Reading the interface between a minibinder and a RelE/ParE family toxin

The starting design is a 94-residue minibinder that lays its strands and neighboring loops against a type II toxin-antitoxin system RelE/ParE family toxin from the Bacteroidota/Chlorobiota group. All structures and outcomes here come from computation, and none reflects a measured affinity.

Target sequence: MKVISSQKFEKDLNKFPKITIDRIITKIKDLETGKENLDIRKLKSGSDYRLRVGDYRIIFEYDKLENETVILLHTVIHRKDAYK

Starting binder sequence: MSEKFKNIEAEVVQVGNFAYLKISAEAEEEDQEKIDNAVREVLKKHGLEFNPNNQDKEKDGKPYYGVGIILRGYLSEEKREKIAKEVKEAILAQ

On the binder's first strand, Gln14 makes a backbone hydrogen bond to target Lys29, and Val15 rests on target Ile25 and Ile28. Binder Asn17, in the next loop, meets target Ile4 and hydrogen-bonds to the backbone of Ser5. On the second strand, Phe18 covers target Ser5 and Ile25, while Tyr20 lies on target Ile21 and Ile25 and hydrogen-bonds to Asp22. Binder loop residues Asn53 and Asp56 reach target Lys18. From the third strand, Ile70 contacts target Glu10 and Asn14, and Arg72 forms a salt bridge with that glutamate.

Each round makes substitutions in the binder and is compared with the baseline, the best design up to that point.

Q: What happens when p.Gly16Gln, p.Val39Ile and p.Leu48Tyr are made together?

A: The variant is expected to be a stronger binder and becomes the baseline. In the binder's loop, Gly16 only grazes target Val3 and Glu32, whereas glutamine packs against both and hydrogen-bonds to Glu32. Binder Asn17 gains a hydrogen bond to target Ser5 and Phe18 reaches target Leu13, though Gln14 loses its bond to target Lys29. Positions 39 and 48 make no lasting target contact, but no single substitution can take the credit.

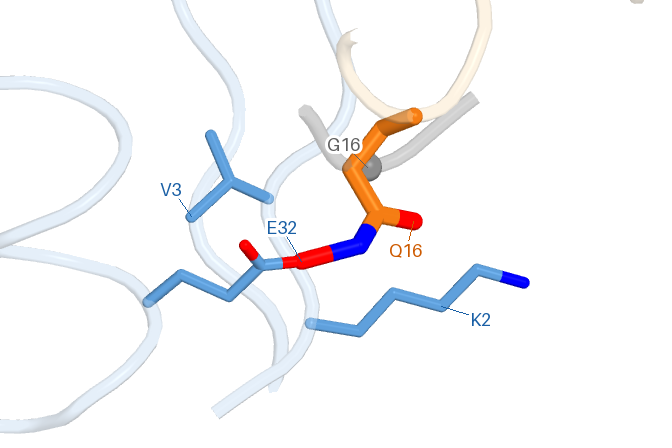
The p.Gly16Gln site near target Lys2, Val3 and Glu32, with the old residue in gray, the new one in orange and the target's residues in blue. These views use one predicted model apiece and draw its polar contacts as dashes; the discussion ignores those that don't recur across predictions.

Q: How does the loop substitution p.Asp56Glu fare?

A: It is predicted to destabilize the complex greatly. In the baseline, Asp56 merely brushes target Pro17, Lys18 and Ile19, and with glutamate no reliable pose emerges. The charge is unchanged and the side chain only one carbon longer, so these light contacts do not explain the loss.

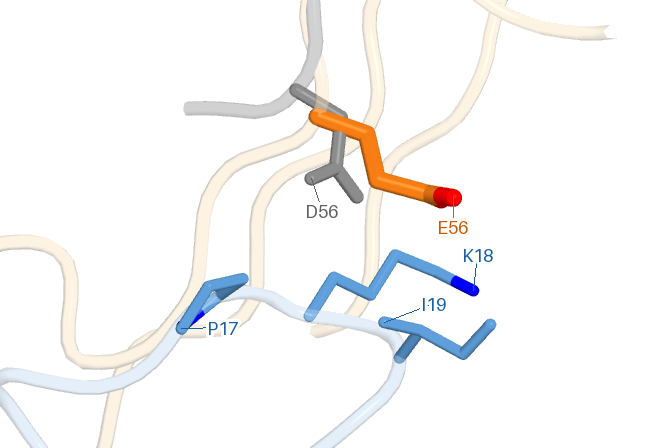
The p.Asp56Glu variant laid onto the baseline's pose, beside target Pro17, Lys18 and Ile19.

Q: What does p.Gln32Ala do in the binder's first helix?

A: Predicted stability is essentially unchanged, and the baseline stays. Neither side chain keeps contact with the target. Elsewhere, binder Asn54 lets go of target Asn14, Lys15 and Phe16, while Asp56 gains a hydrogen bond to the backbone of target Ile19, suggesting that this loop can trade contacts.

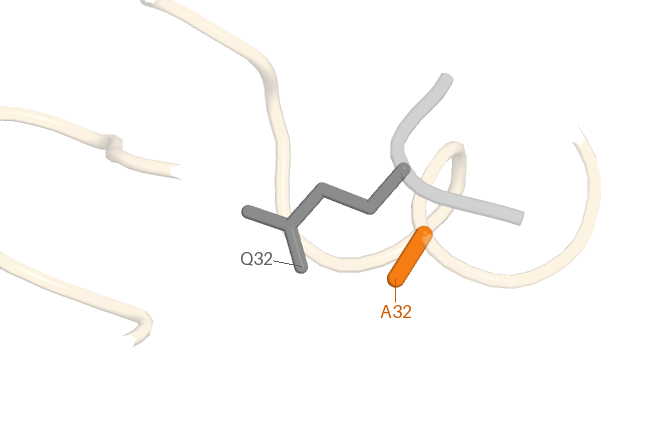
The p.Gln32Ala site, with no target residue close enough to draw.

Q: What comes of combining p.Tyr20Asp, p.Asp56Glu and p.Tyr64Phe?

A: This design is expected to be a far weaker binder, and it cannot be placed with confidence. Aspartate removes the ring that covers target Ile21 and Ile25 and would put a negative charge near target Asp22. Binder Tyr64, on the third strand, only skims target Lys18. Since p.Asp56Glu alone already causes a large drop, the harm from the other two is unknown.

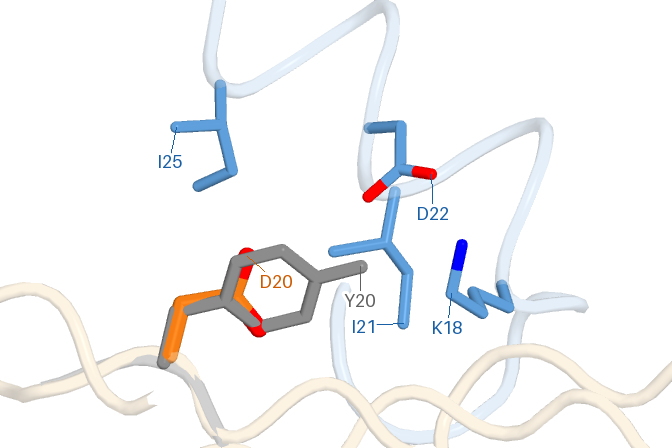
The p.Tyr20Asp site laid onto the baseline's pose, with target Lys18, Ile21, Asp22 and Ile25.

Q: What is the effect of p.Arg72Tyr on the third strand?

A: The substitution is predicted to destabilize the complex and is dropped. Baseline Arg72 packs against target Gln7, while tyrosine lies against Glu10 instead. A flexible, positive side chain may suit this polar, acidic spot better than a neutral ring, although the starting salt bridge is not evident in this baseline.

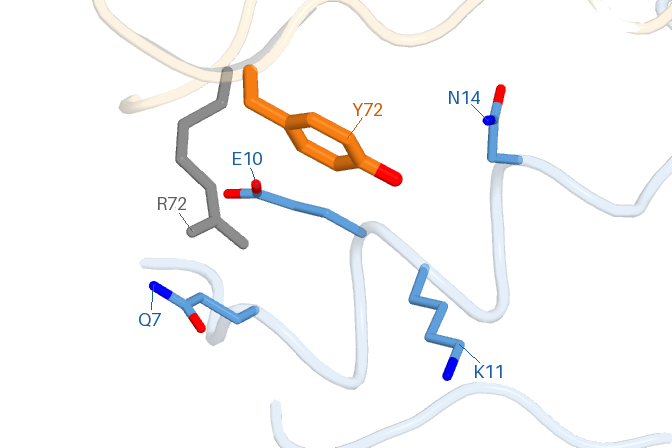
The p.Arg72Tyr site with target Gln7, Glu10, Lys11 and Asn14.

Q: Where do p.Gln16Leu, p.Ile23Ala and p.Gly68Leu take the design?

A: A much weaker binder is expected, with no trustworthy pose. Leucine at 16 cannot make glutamine's hydrogen bond to target Glu32, and alanine shrinks a strand residue that barely reaches target Lys18. Leucine at 68 adds bulk where glycine sits close to target Asn14, Lys18 and Ile21. Crowding is plausible, but the three effects cannot be separated.

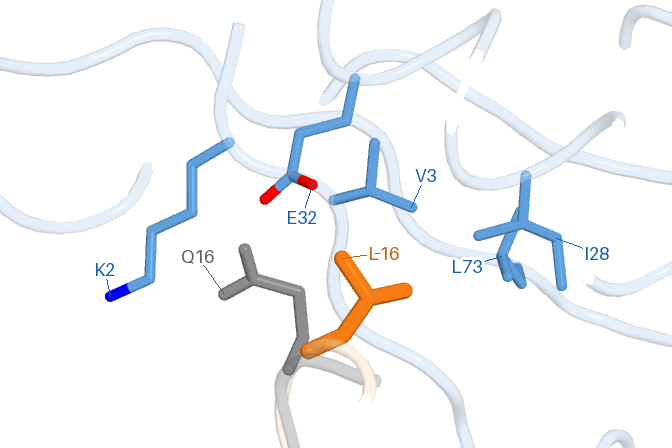
The p.Gln16Leu site among target Val3, Ile28, Glu32 and Leu73.

Q: How does the design respond to p.Phe18Lys, p.Asn54Tyr and p.Arg72His?

A: Together they are predicted to destabilize the complex severely, leaving its arrangement uncertain. Binder Phe18 normally contacts target Ser5, Glu10, Leu13 and Ile25, and lysine would bring a charge to that partly hydrophobic patch. The variant also replaces Asn54, which bonds to the target backbone at Asn14 and Phe16, and shortens the residue that meets target Gln7. Any of these could contribute.

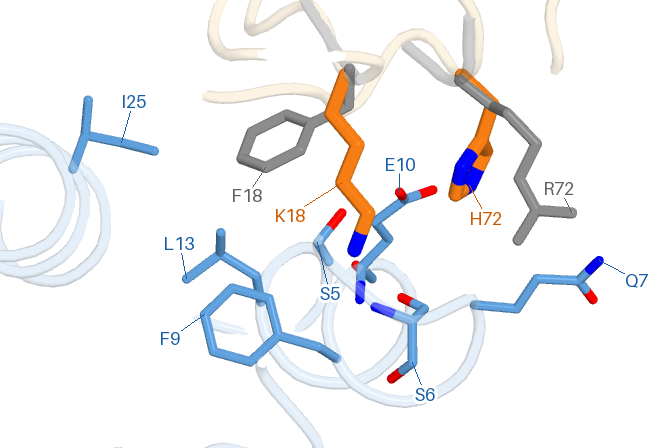
The p.Phe18Lys and p.Arg72His sites laid onto the baseline's pose, with target Ser5, Gln7, Glu10, Leu13 and Ile25.

Q: What follows from p.Gln16Ala?

A: The alanine variant is expected to be a stronger binder, and it takes over as the baseline. It gives up the hydrogen bond to target Glu32 but still packs on Val3, and binder Val15 regains target Ile28. That bond is evidently dispensable, and a methyl group may let the loop settle more closely.

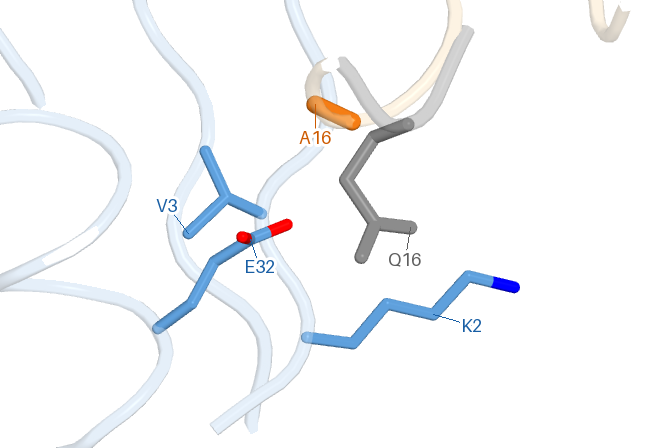
The p.Gln16Ala site beside target Lys2, Val3 and Glu32.

Q: What about p.Val15Thr on the first strand?

A: No real change in binding is predicted, so valine stays. Threonine keeps target Ile25, exchanges Ile28 for Lys29 and hydrogen-bonds to Glu32, while binder Phe18 picks up target Phe9 and Ile28. This border between hydrophobic and charged surface seems to accept either small branched residue.

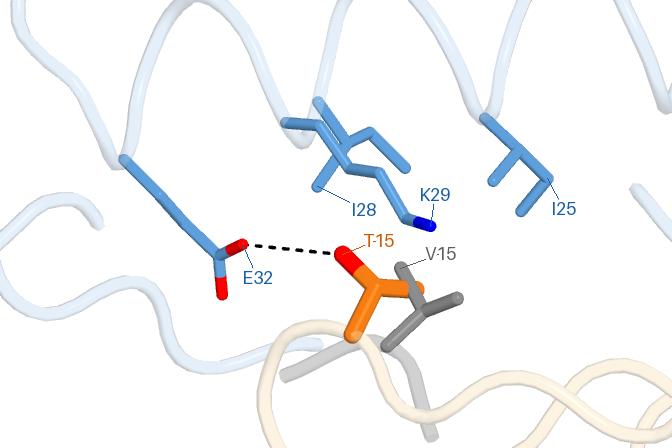
The p.Val15Thr site with target Ile25, Ile28, Lys29 and Glu32.

Q: How does p.Ile23Ser on the second strand turn out?

A: The result is expected to be a weaker binder. Isoleucine hardly touches target Lys18, and serine has no steady contact. Yet binder Phe18 loses target Leu13, and Asn54 and Ile70 lose their hydrogen bonds to target Asn14. Ile23 may support the sheet that positions these residues.

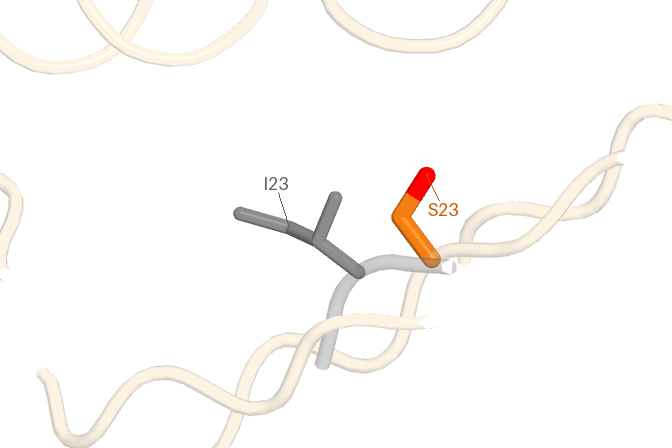
The p.Ile23Ser site, with no target residue near enough to be shown.

Q: What do p.Asn17Gly, p.Phe18Tyr and p.Val67Ala do as a set?

A: They are predicted to destabilize the complex sharply, and no dependable pose is found. Glycine removes the side chain from a residue that packs on target Ile4 and hydrogen-bonds to Ser5. Tyrosine adds a hydroxyl to the ring near target Leu13 and Ile25, and alanine trims a strand residue that just grazes target Lys18. A looser loop or a poorly accommodated hydroxyl could be responsible, but neither is tested alone.

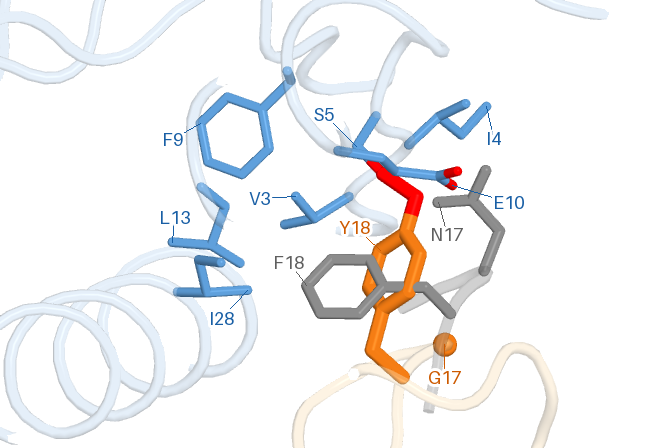
The p.Phe18Tyr and p.Asn17Gly sites with target Ile4, Ser5, Phe9, Leu13 and Ile28.

Q: What does the loop make of p.Asn54Pro?

A: The complex is predicted to be about as stable as before, and the baseline is kept. Asparagine packs on target Lys15 and Phe16 and bonds to the backbone of Asn14 and Phe16, whereas proline holds no steady contact. Those interactions may add little, or a stiffer loop may offset their loss.

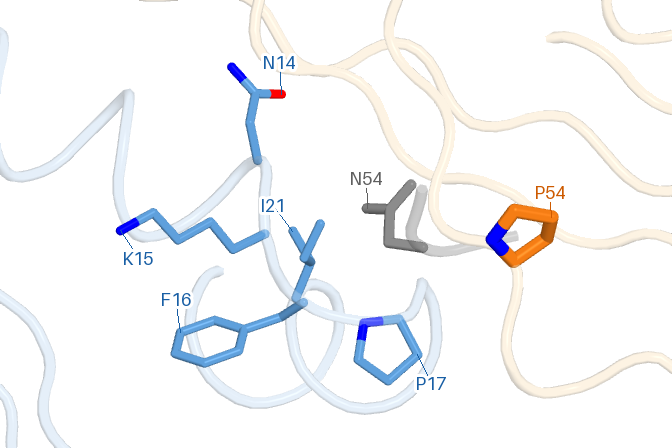
The p.Asn54Pro site near target Asn14, Lys15, Phe16 and Pro17.

Q: What is the outcome of p.Tyr20Arg?

A: Expect a far weaker binder, for which no convincing pose appears. Arginine could in principle pair with target Asp22, but it lacks the broad ring that tyrosine lays over target Ile21 and Ile25. Covering those hydrophobic side chains probably matters more than matching the charge.

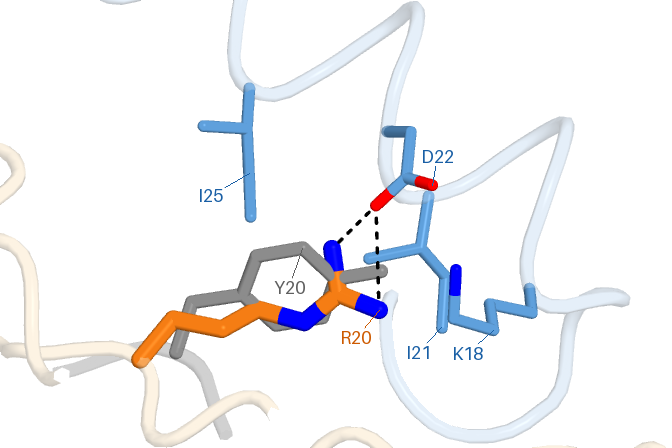
The p.Tyr20Arg site with target Lys18, Ile21, Asp22 and Ile25.

Q: What happens with p.Met1Gln, p.Ala16Gly and p.Ile39Val?

A: The trio is predicted to destabilize the complex markedly. Glycine trades alanine's packing on target Val3 for a glancing touch. Binder Asn17 loses a hydrogen bond to target Ser5, and Phe18 loses target Glu10 and Leu13. Positions 1 and 39 remain off the interface. This partly reverses the first round and suggests that position 16 needs a side chain, though an internal role for Ile39 remains possible.

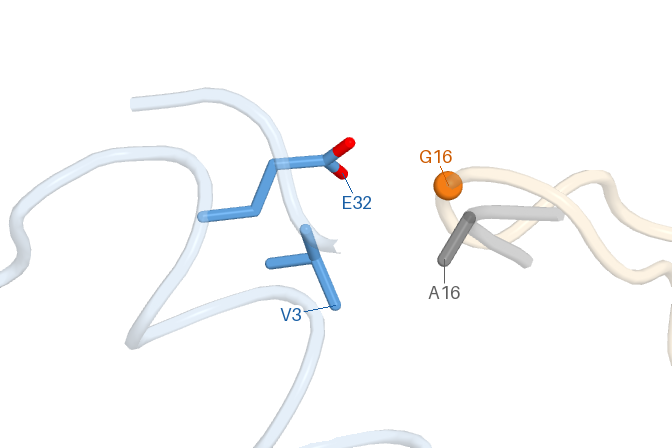
The p.Ala16Gly site beside target Val3 and Glu32.

Q: And what of p.Tyr20Trp?

A: It is expected to bind about as well as the baseline and is not carried forward. Tryptophan still covers target Ile21 and Ile25 and hydrogen-bonds to Asp22, although contacts shift elsewhere. Set beside arginine, it suggests that the site favors an aromatic ring with a hydrogen-bond donor.

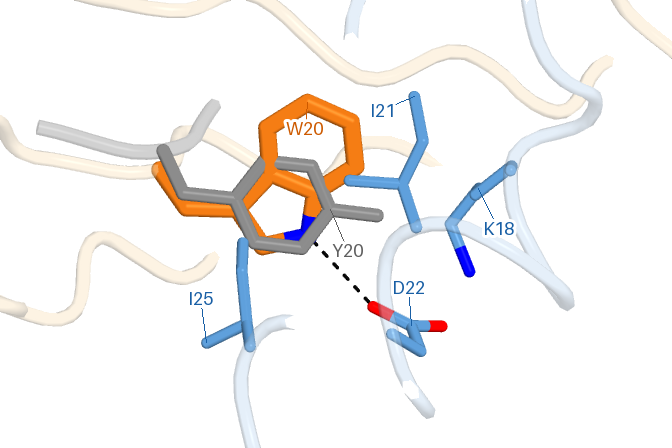
The p.Tyr20Trp site with target Lys18, Ile21, Asp22 and Ile25.

Q: What does p.Ile69Tyr do on the third strand?

A: It is predicted to stabilize the complex and becomes the baseline. Isoleucine barely reaches target Asn14, while tyrosine packs against it. Binder Lys22 now meets target Lys18, and Asn53 bonds to the backbone of target Lys15. Some contacts lapse, including binder Val15 with target Ile28 and Phe18 with target Leu13. The larger ring may fill space at the interface edge.

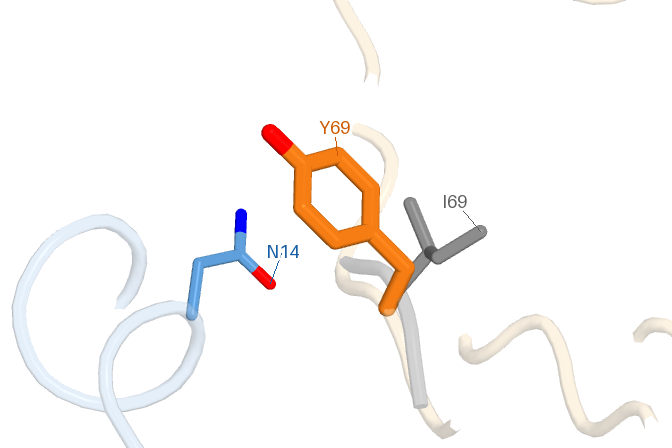
The p.Ile69Tyr site next to target Asn14.

That design is the best overall, carrying p.Gly16Ala, p.Val39Ile, p.Leu48Tyr and p.Ile69Tyr relative to the start. It is expected to be a far stronger binder than the starting design, and its interface is modelled with confidence.

Final binder sequence: MSEKFKNIEAEVVQVANFAYLKISAEAEEEDQEKIDNAIREVLKKHGYEFNPNNQDKEKDGKPYYGVGYILRGYLSEEKREKIAKEVKEAILAQ

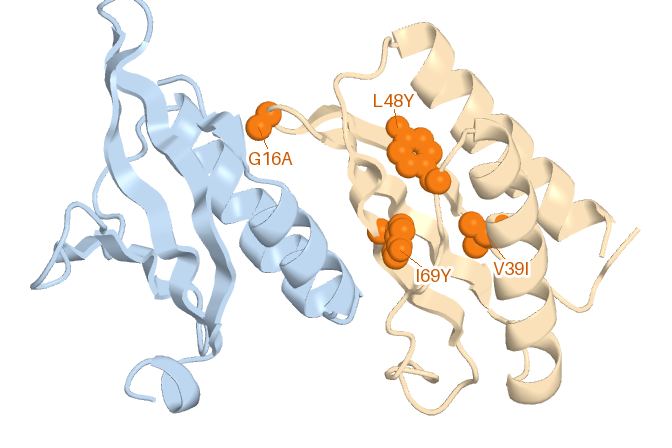
The whole final complex, with the target pale blue, the binder pale orange and side chains that differ from the start as orange spheres.

The predictions favor aromatic cover for the target's hydrophobic patch around Ile21, Ile25 and Ile28. Binder position 20 does best with tyrosine or tryptophan, each able to bond to target Asp22. Phe18 sits centrally, although it is only ever replaced alongside other residues. Position 15 accepts valine or threonine, alanine is favored at 16 against target Val3, and Asn17 supplies hydrogen bonds to target Ser5. Along the target helix bearing Gln7, Glu10 and Asn14, the favored binder offers Tyr69, Ile70 and Arg72.

The predictions argue against a charged residue at binder position 20, tyrosine at 72, serine at 23 and glutamate at 56, and less certainly against glycine at 16. They also give little reason to chase every hydrogen bond, since those from binder Gln16 and Asn54 can be given up at no predicted cost.